The target is a DUF5655 domain-containing protein from Nocardioides. Its binding site is a face of β-strands bordered by loops, where exposed hydrophobic side chains lie among polar and positively charged ones.

Target sequence: MTGSVDEFFDGDPTARQIHDRLVGEFTAVEGVVVHVSRSQVAYRLGRTFAIEWRPGRYLRSEVPLVLSLPLRQRLESTRFKQVVQVARGTWMHHLELRSAAEVDDEVRRWIRLARGQAQEPRT

Starting design: MSKIEKLEELLENSFENGFDSAEAAEETKEELEEIVGKERTAKIISDAIDSDEDLDEEVKAKYKENLEAYMENSGIPFLDALAKVIHELEQ

Backbone model:
């Protein structure tokens, strides 16, 4: 059963604090559709432009939240844990976020870039 | 559509929707099987389990015995593994 965003973050205050710093950028424009599943929260404007997910505790991961951003170009920042080409002309950038303070202007710019690209026509 | 184009579409849809249930994970697996076959699909899932650095060996062994359970609980890590396979197929 698909839950709400609040339920997705229930019981994890660090992940929730990080999410609270992100959500303004996700929803800064009208028409953003939010899809919540067991594994992730996806944000769509035409296409999906941001995904929030948490490594499970069974994984021994202490990363509270991962933000994944599909972009039409490969960014060269060392802040990304991994950048994976998921289609011709699309790279998924995985950003580990350990505190709300890590959500800075650079992260906000990356979100705005992904959101803007999600509305562009496919070629 | 080409096999690679079908796989890319499957990835895009799966990144958006995730796996909300055992049925959704099974449907994704079945779609993958129609594109690359059952044997290749099982190999892809097994390799994804093996390469997942966030799983310890006991958990990997459990998922190897129940690939459906891995699919239901994985999401993004499995999709990353599938993207790597697509890239290898392009070569």
């Amino acid at each position: 059963m698909t839950g709400s965003v609040d339920e997705f973050f229930d019981g994890d205050p660090t992940a929730r604090q990080i999410h609270d710093r992100l959500v303004g950028e996700f929803t800064a424009v009208e028409g953003v559709v939010v899809h919540v599943s067991r594994s992730q929260v996806a944000y769509r404007l035409g296409r999906t432009f941001a995904i929030e997910w948490r490594p499970g505790r069974y994984l021994r991961s202490e990363v509270p939240l991962v933000l994944s951003l599909p972009l039409r170009q490969r960014l060269e920042s060392t802040r990304f844990k991994q950048v994976v080409q998921v289609a011709r002309g699309t790279w998924m950038h995985h950003l580990e976020l350990r505190s709300a303070a890590e959500v800075d202007d650079e992260v906000r710019r990356w979100i705005r870039l992904a959101r803007g690209q999600a509305q562009e026509p496919r070629t | 559509m080409s096999k690679i184009e079908k796989l890319e579409e499957l990835l895009e849809n799966s990144f958006e929707n995730g796996f909300d249930s055992a049925e959704a994970a099974e449907e994704t697996k079945e779609e993958l099987e129609e594109i690359v076959g059952k044997e290749r699909t099982a190999k892809i899932i097994s390799d994804a389990i093996d390469s997942d650095e966030d799983l310890d060996e006991e958990v990997k062994a459990k998922y190897k015995e129940n690939l459906e359970a891995y699919m239901e609980n994985s999401g993004i890590p499995f999709l990353d593994a599938l993207a790597k396979v697509i890239h290898e197929l392009e070569q």

The starting design is a helical minibinder of 91 residues that meets the target mainly through helices 1 and 6. Its Phe15 lies against the target's Ile51, Val86 and Met92, and its Ile76 against Ile51 and Trp53. Nothing here is measured: the structures are predicted, and every outcome is computed from their interfaces. Each step makes replacements in the current lead, the best design so far, and is compared with it.

## Step 1: D80N

D80N leaves predicted affinity about the same, and the starting design remains the current lead. In binder helix 6, Asn80 lies against the target's Val84 and His94 and hydrogen-bonds to His94, just as Asp80 does. The negative charge seems dispensable in this setting.

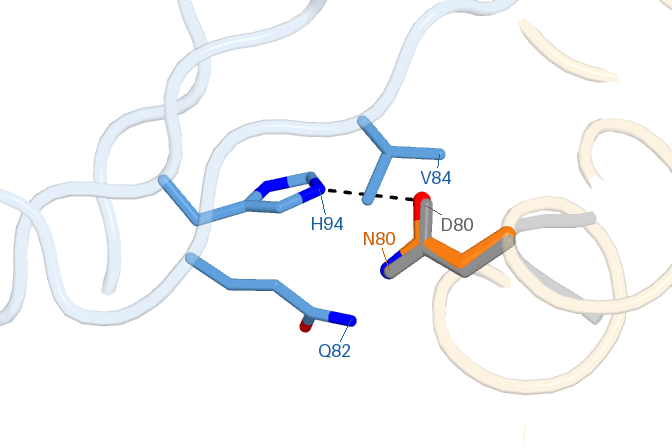
D80N near the target's Gln82, Val84 and His94, with the old side chain gray, the new one orange and target residues blue. Each close-up shows one of several predicted models, with close polar atoms joined by dashes; the discussion ignores those that don't recur across predictions.

## Step 2: E53D/D54Y

With E53D/D54Y, predicted affinity rises sharply, and the pair is carried forward. The binder loop gives up the salt bridge from Asp54 to the target's Lys81. In exchange, Tyr54 packs against the target's Trp53, Pro55, Leu59, Val63 and Lys81 and hydrogen-bonds to Glu96, as suits a broad ring with a polar tip. Binder Asp53 only grazes Lys81, where Glu53 had no steady contact. Tyrosine is the likelier contributor, though neither replacement is tested alone.

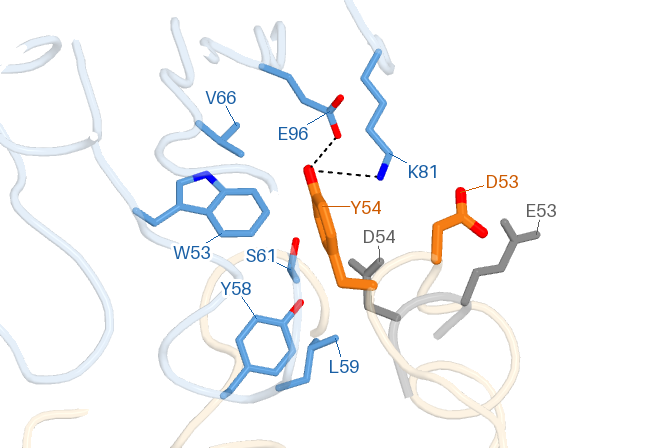
E53D/D54Y with the target's Trp53, Tyr58, Leu59, Ser61, Val66, Lys81 and Glu96.

## Step 3: F15Y/I76M

F15Y/I76M is predicted to strengthen binding and joins the current lead. In binder helix 1, Tyr15 keeps the backbone hydrogen bond to the target's Gln40 and the packing on Met92, while trading Ile51 for Val86. In helix 6, Met76 retains the target's Ile51 and Trp53 and also reaches His94, plausibly because it is longer and more flexible than isoleucine. Binder Tyr63 and Ser74 also gain contact with the target's Leu59. The credit belongs to the pair.

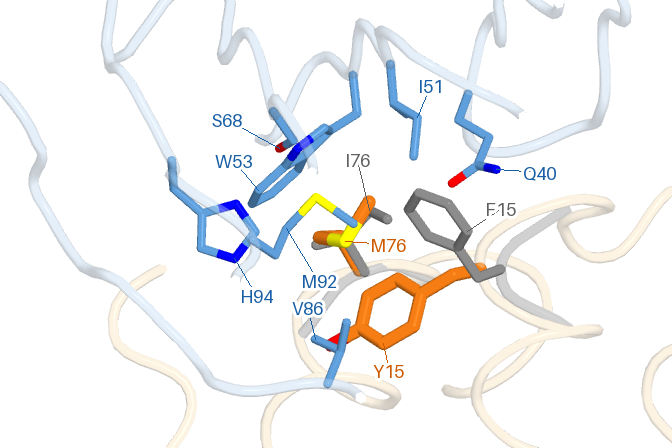
F15Y/I76M with the target's Gln40, Ile51, Trp53, Ser68, Val86, Met92 and His94.

## Step 4: Y15D/F19N

Predicted binding is weaker with Y15D/F19N, and the pair is dropped. Binder Asp15 makes a backbone hydrogen bond to the target's Thr48 but loses the ring's packing on Val86 and Met92. In the following loop, position 19 switches its backbone bond from the target's Arg38 to Gln40. Binder Tyr54 also loses its bond to Glu96. A small charged group probably covers the hydrophobic patch poorly, though either replacement could contribute.

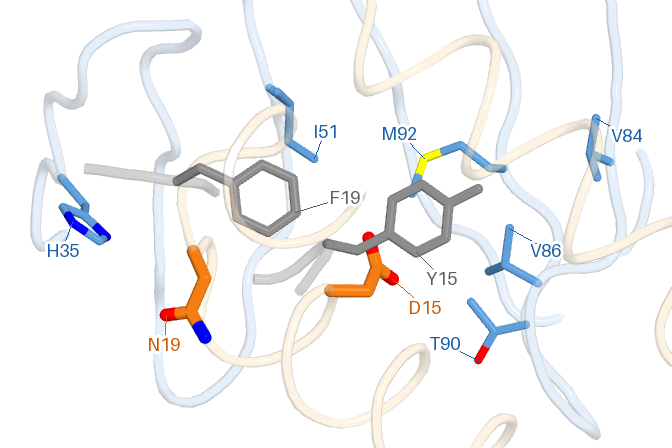
Y15D/F19N with the target's His35, Ile51, Val84, Val86, Thr90 and Met92.

## Step 5: G18L/D80T

G18L/D80T ranks far lower and is set aside. In the binder loop, Leu18 rests on the target's Gln40, which glycine only brushed. Binder Thr80 keeps the target's Val84 but loses both packing and hydrogen bonding to His94. The short, branched threonine may not reach the histidine, or the loop may need glycine's flexibility.

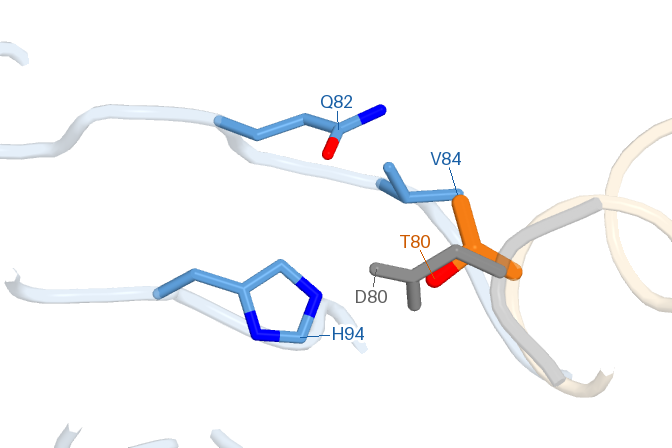
D80T with the target's Gln82, Val84 and His94.

## Step 6: D53V/D80N

Predicted affinity falls steeply with D53V/D80N, so the current lead stands. Binder Asn80 again preserves the contacts with the target's Val84 and His94. Binder Val53 now packs against the target's Lys81, while Tyr54 loses Lys81 and Leu59, and Asp56 loses its salt bridge to the target's Arg60. Valine may unsettle this loop, but the earlier tolerance of D80N need not hold in this background.

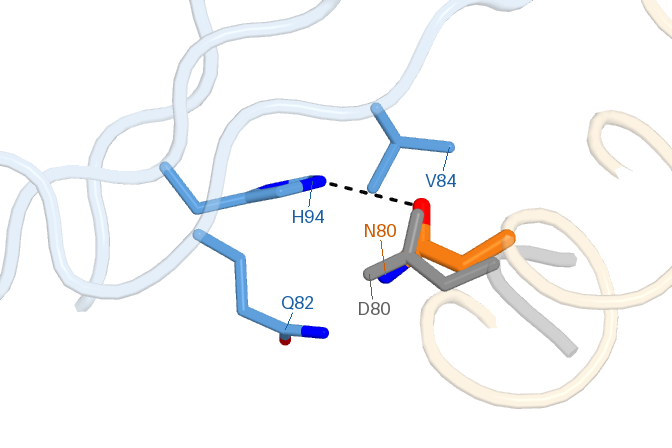
D80N with the target's Gln82, Val84 and His94.

## Step 7: L11V/Y63F

L11V/Y63F is predicted to be very damaging and is not kept. Position 11 in binder helix 1 skims the target's Val86 with either side chain. In helix 4, Phe63 packs against the target's Tyr58 but lacks the hydroxyl to bond to its backbone as Tyr63 does. Binder contacts with the target's Leu59 and Arg60 also disappear. The hydroxyl may position this region, though the smaller Val11 could also affect the binder's own packing.

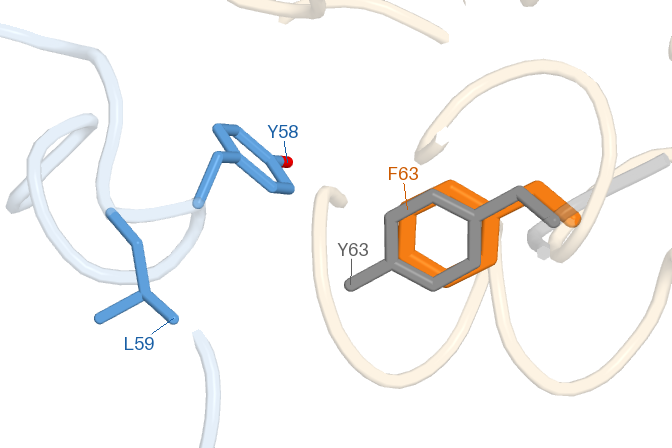
Y63F with the target's Tyr58 and Leu59.

## Step 8: G75N

G75N is predicted to weaken binding and is discarded. In the loop before binder helix 6, glycine lightly touches the target's Ser39, and asparagine adds only a glancing contact with Gln40. Farther away, binder Tyr54 and Leu55 lose the target's Leu59. The local contacts do not explain the decline; the loop may prefer a backbone shape that comes easily to glycine.

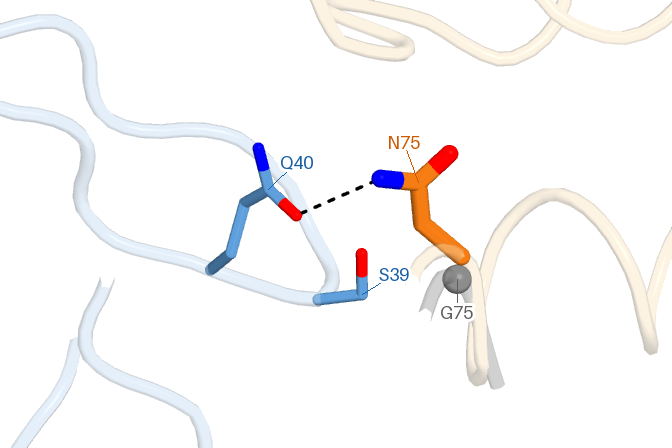
G75N with the target's Ser39 and Gln40.

## Step 9: E12D/D20S

With E12D/D20S, predicted binding is much weaker, and neither replacement is kept. In binder helix 1, Asp12 loses the salt bridge that Glu12 makes with the target's Arg122. The charge is unchanged, which suggests that reach matters. In the binder loop, Ser20 gives up the hydrogen bond from Asp20 to the target's His35 and only grazes Ser37 and Arg38. Either loss could be responsible.

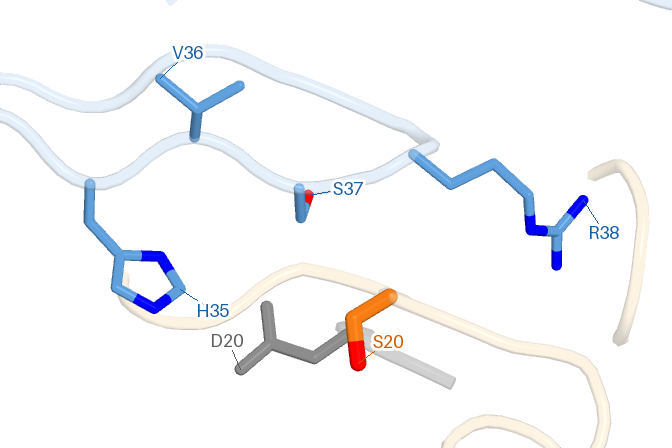
D20S with the target's His35, Val36, Ser37 and Arg38.

## Step 10: E58D/M76R

E58D/M76R ranks much lower, leaving the current lead in place. Shortening Glu58 in binder helix 4 removes its salt bridge to the target's Arg60. Binder Arg76 still lies on the target's Ile51, Trp53 and His94 and adds a hydrogen bond to Gln40, but neighbouring Pro77 loses Trp53. A positive charge on this largely hydrophobic surface may cost more than the new bond returns, although the lost salt bridge confounds that reading.

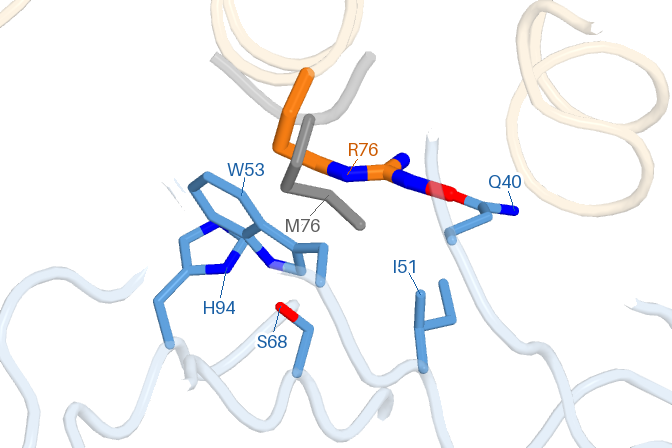
M76R with the target's Gln40, Ile51, Trp53, Ser68 and His94.

## Step 11: A83G

Predicted affinity rises with A83G, which enters the current lead. In binder helix 6, alanine brushes the target's Val84, Gln85 and Val86, whereas glycine brushes Gln85, Val86 and Ala87. The larger changes are in helix 1: Glu8 gains packing on the target's Arg88, Ser14 gains a backbone hydrogen bond to Gln40, and Tyr15 trades Val86 for Thr48. Binder Asp56 loses its salt bridge to Arg60. Glycine usually destabilizes a helix, but removing the methyl group may let the binder settle better against this strand.

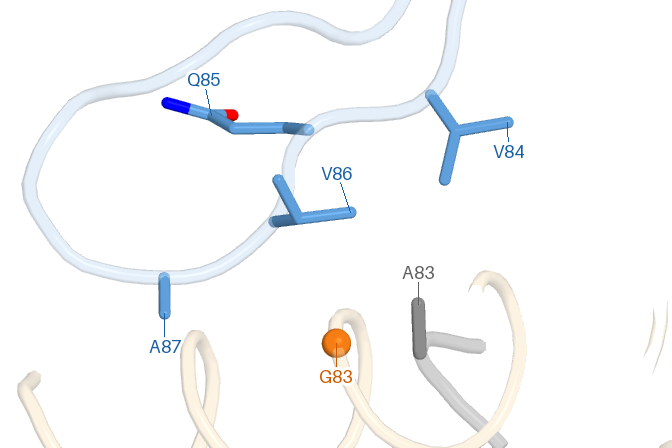
A83G with the target's Val84, Gln85, Val86 and Ala87.

## Step 12: E9D

E9D is predicted to be tolerated, with no clear gain, and is not adopted. Either acid at this position in binder helix 1 makes only marginal contact with the target's Arg88, so shortening the side chain presumably sacrifices little.

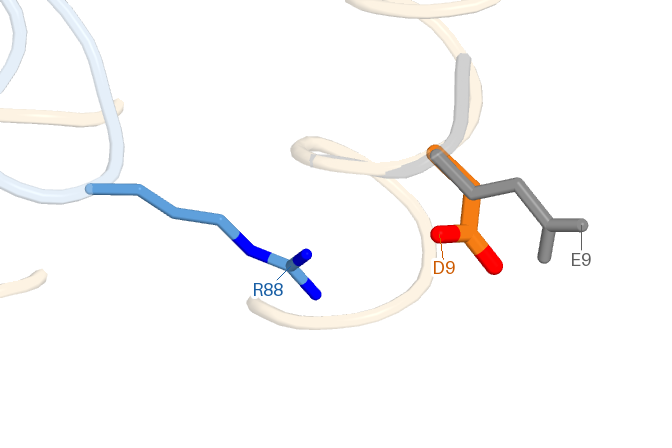
E9D with the target's Arg88.

## Step 13: E5Q

E5Q ranks about level with the current lead, which is retained. Glu5, near the start of binder helix 1, only skims the target's Arg88, and Gln5 has no steady contact. The charge appears unimportant this far out.

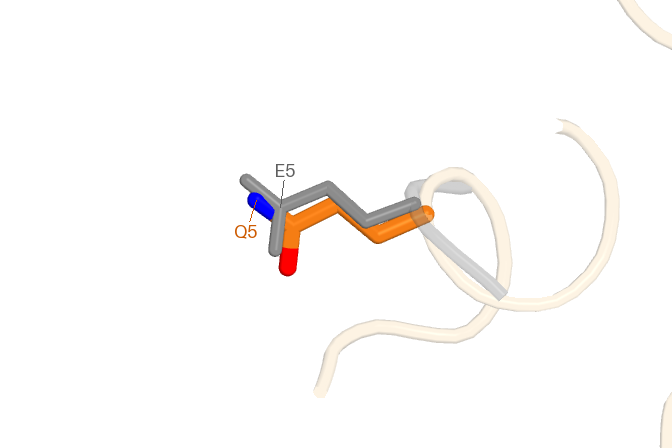
E5Q, with no target residue close enough to be drawn.

## Step 14: D80N/G83A

D80N/G83A is predicted to weaken binding greatly and is dropped. Binder Asn80 once more keeps the contacts with the target's Val84 and His94. With Ala83 restored, binder Tyr15 returns from the target's Thr48 to Val86, Glu8 loses its packing on Arg88, and Ser14 loses its bond to Gln40. This reversal of step 11 implicates the methyl group, though Asn80 may add to the loss.

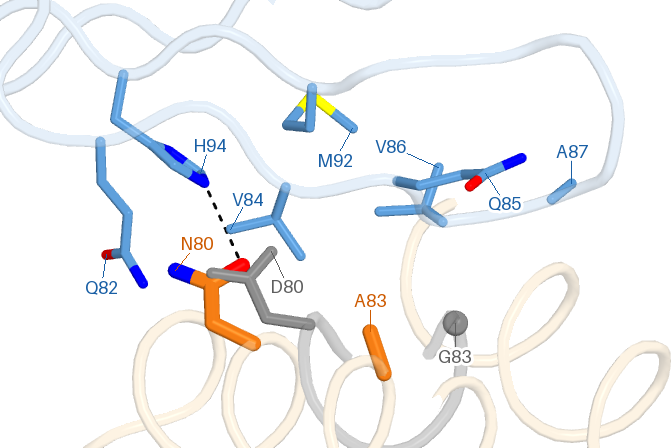
D80N/G83A with the target's Gln82, Val84, Gln85, Val86, Ala87, Met92 and His94.

## Step 15: E12V/D56T

Predicted affinity falls a long way with E12V/D56T, and the current lead stays. Binder Glu12 packs against the target's Arg47, hydrogen-bonds to the Thr48 backbone and forms a salt bridge with Arg122; the short, nonpolar valine does none of this. In the binder loop, Thr56 just touches the target's Leu59, where Asp56 had no steady partner. As in step 9, losing Glu12 is a plausible cause, but it is not isolated.

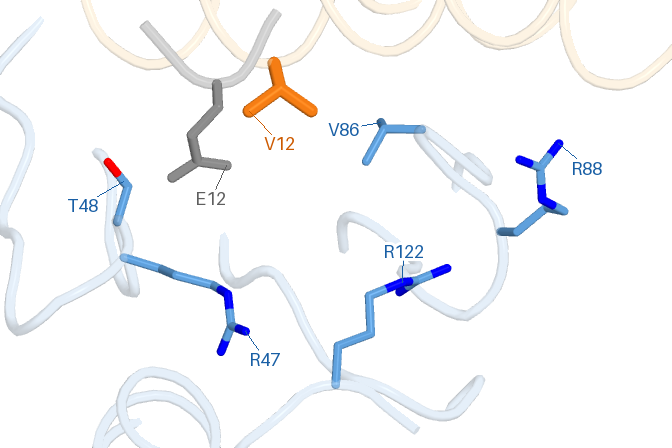
E12V with the target's Arg47, Thr48, Val86, Arg88 and Arg122.

## Step 16: N17A

N17A makes little difference to predicted binding and is not carried forward. At the end of binder helix 1, Asn17 has a backbone hydrogen bond to the target's Ser37, while alanine only brushes His35 and Ser37. Binder Phe19 gains a bond between its backbone and that of the target's Ser39, which may compensate.

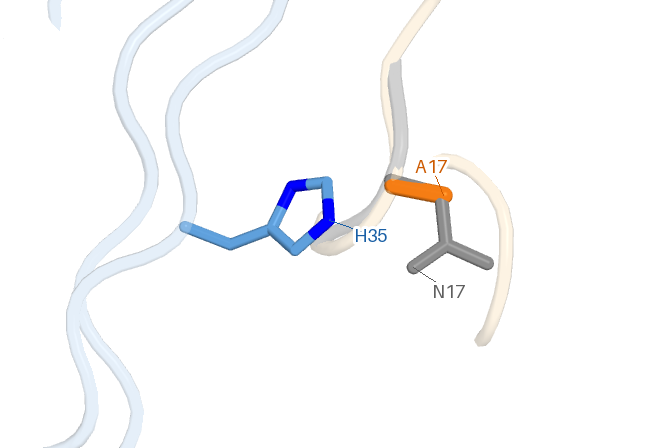
N17A with the target's His35.

## Step 17: G83I

With G83I, predicted binding is far weaker, so glycine stays. Despite its bulk, binder Ile83 only grazes the target's Val84, Gln85 and Val86. Binder Glu8 loses its packing and salt bridge with the target's Arg88, Ser14 loses its bond to Gln40, and Tyr15 again meets Val86. The resemblance to alanine suggests that a side chain here shifts how the binder sits.

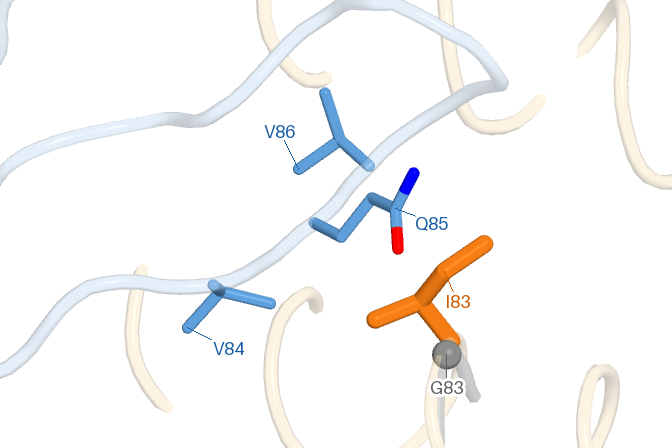
G83I with the target's Val84, Gln85 and Val86, showing the old binder laid onto the new pose.

## Step 18: Y15S/K84S

Y15S/K84S is predicted to be strongly damaging and is not kept. Binder Ser15 preserves the backbone bond to the target's Gln40 but leaves Thr48, Ile51 and Met92 without the ring's packing. In helix 6, Ser84 only brushes the target's Val84, on which Lys84 packs, and binder Asp80 loses that contact too. Both serines remove nonpolar contact, so they may share the cost.

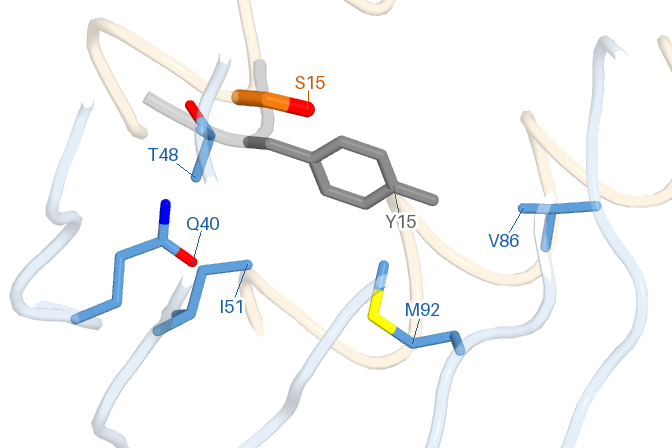
Y15S with the target's Gln40, Thr48, Ile51, Val86 and Met92.

## What the target wants

The best design overall comes from step 11 and carries F15Y/E53D/D54Y/I76M/A83G. It ranks far higher than the start, and its interface is predicted with confidence.

Final design: MSKIEKLEELLENSYENGFDSAEAAEETKEELEEIVGKERTAKIISDAIDSDDYLDEEVKAKYKENLEAYMENSGMPFLDALGKVIHELEQ

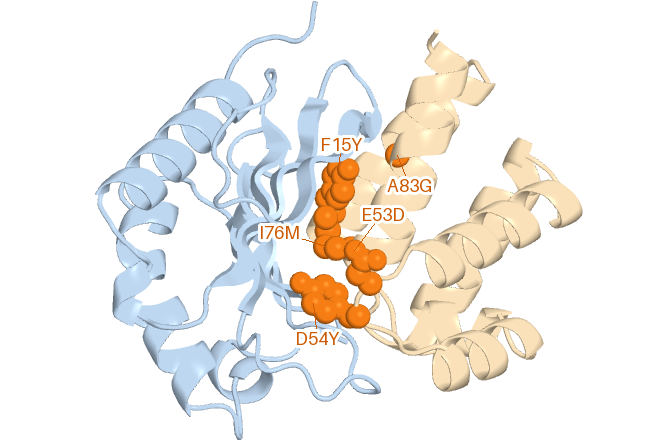
The whole final complex, with the target pale blue, the binder pale orange and side chains that differ from the start as orange spheres.

The predictions favor large side chains over the target's hydrophobic surface: an aromatic at binder position 15 against Ile51 and Met92, methionine at 76 against Ile51 and Trp53, and tyrosine at 54 against Trp53 and Pro55, bonding to Glu96. Around these, they favor long acidic side chains, with binder Glu8, Glu12 and Glu16 paired with the target's Arg88, Arg122 and Arg44. Binder Asp80, bonded to the target's His94, and Tyr63, beside its Tyr58, are also worth keeping. Most of these preferences rest on paired replacements or on contacts alone.

The cleanest evidence favors glycine at binder position 83 over alanine or isoleucine, and at 75 over asparagine. Positions 5, 9 and 17 tolerate the replacements tried. The predictions argue, less directly, against small polar residues at 15, a shorter side chain at 12, arginine at 76 and threonine at 80.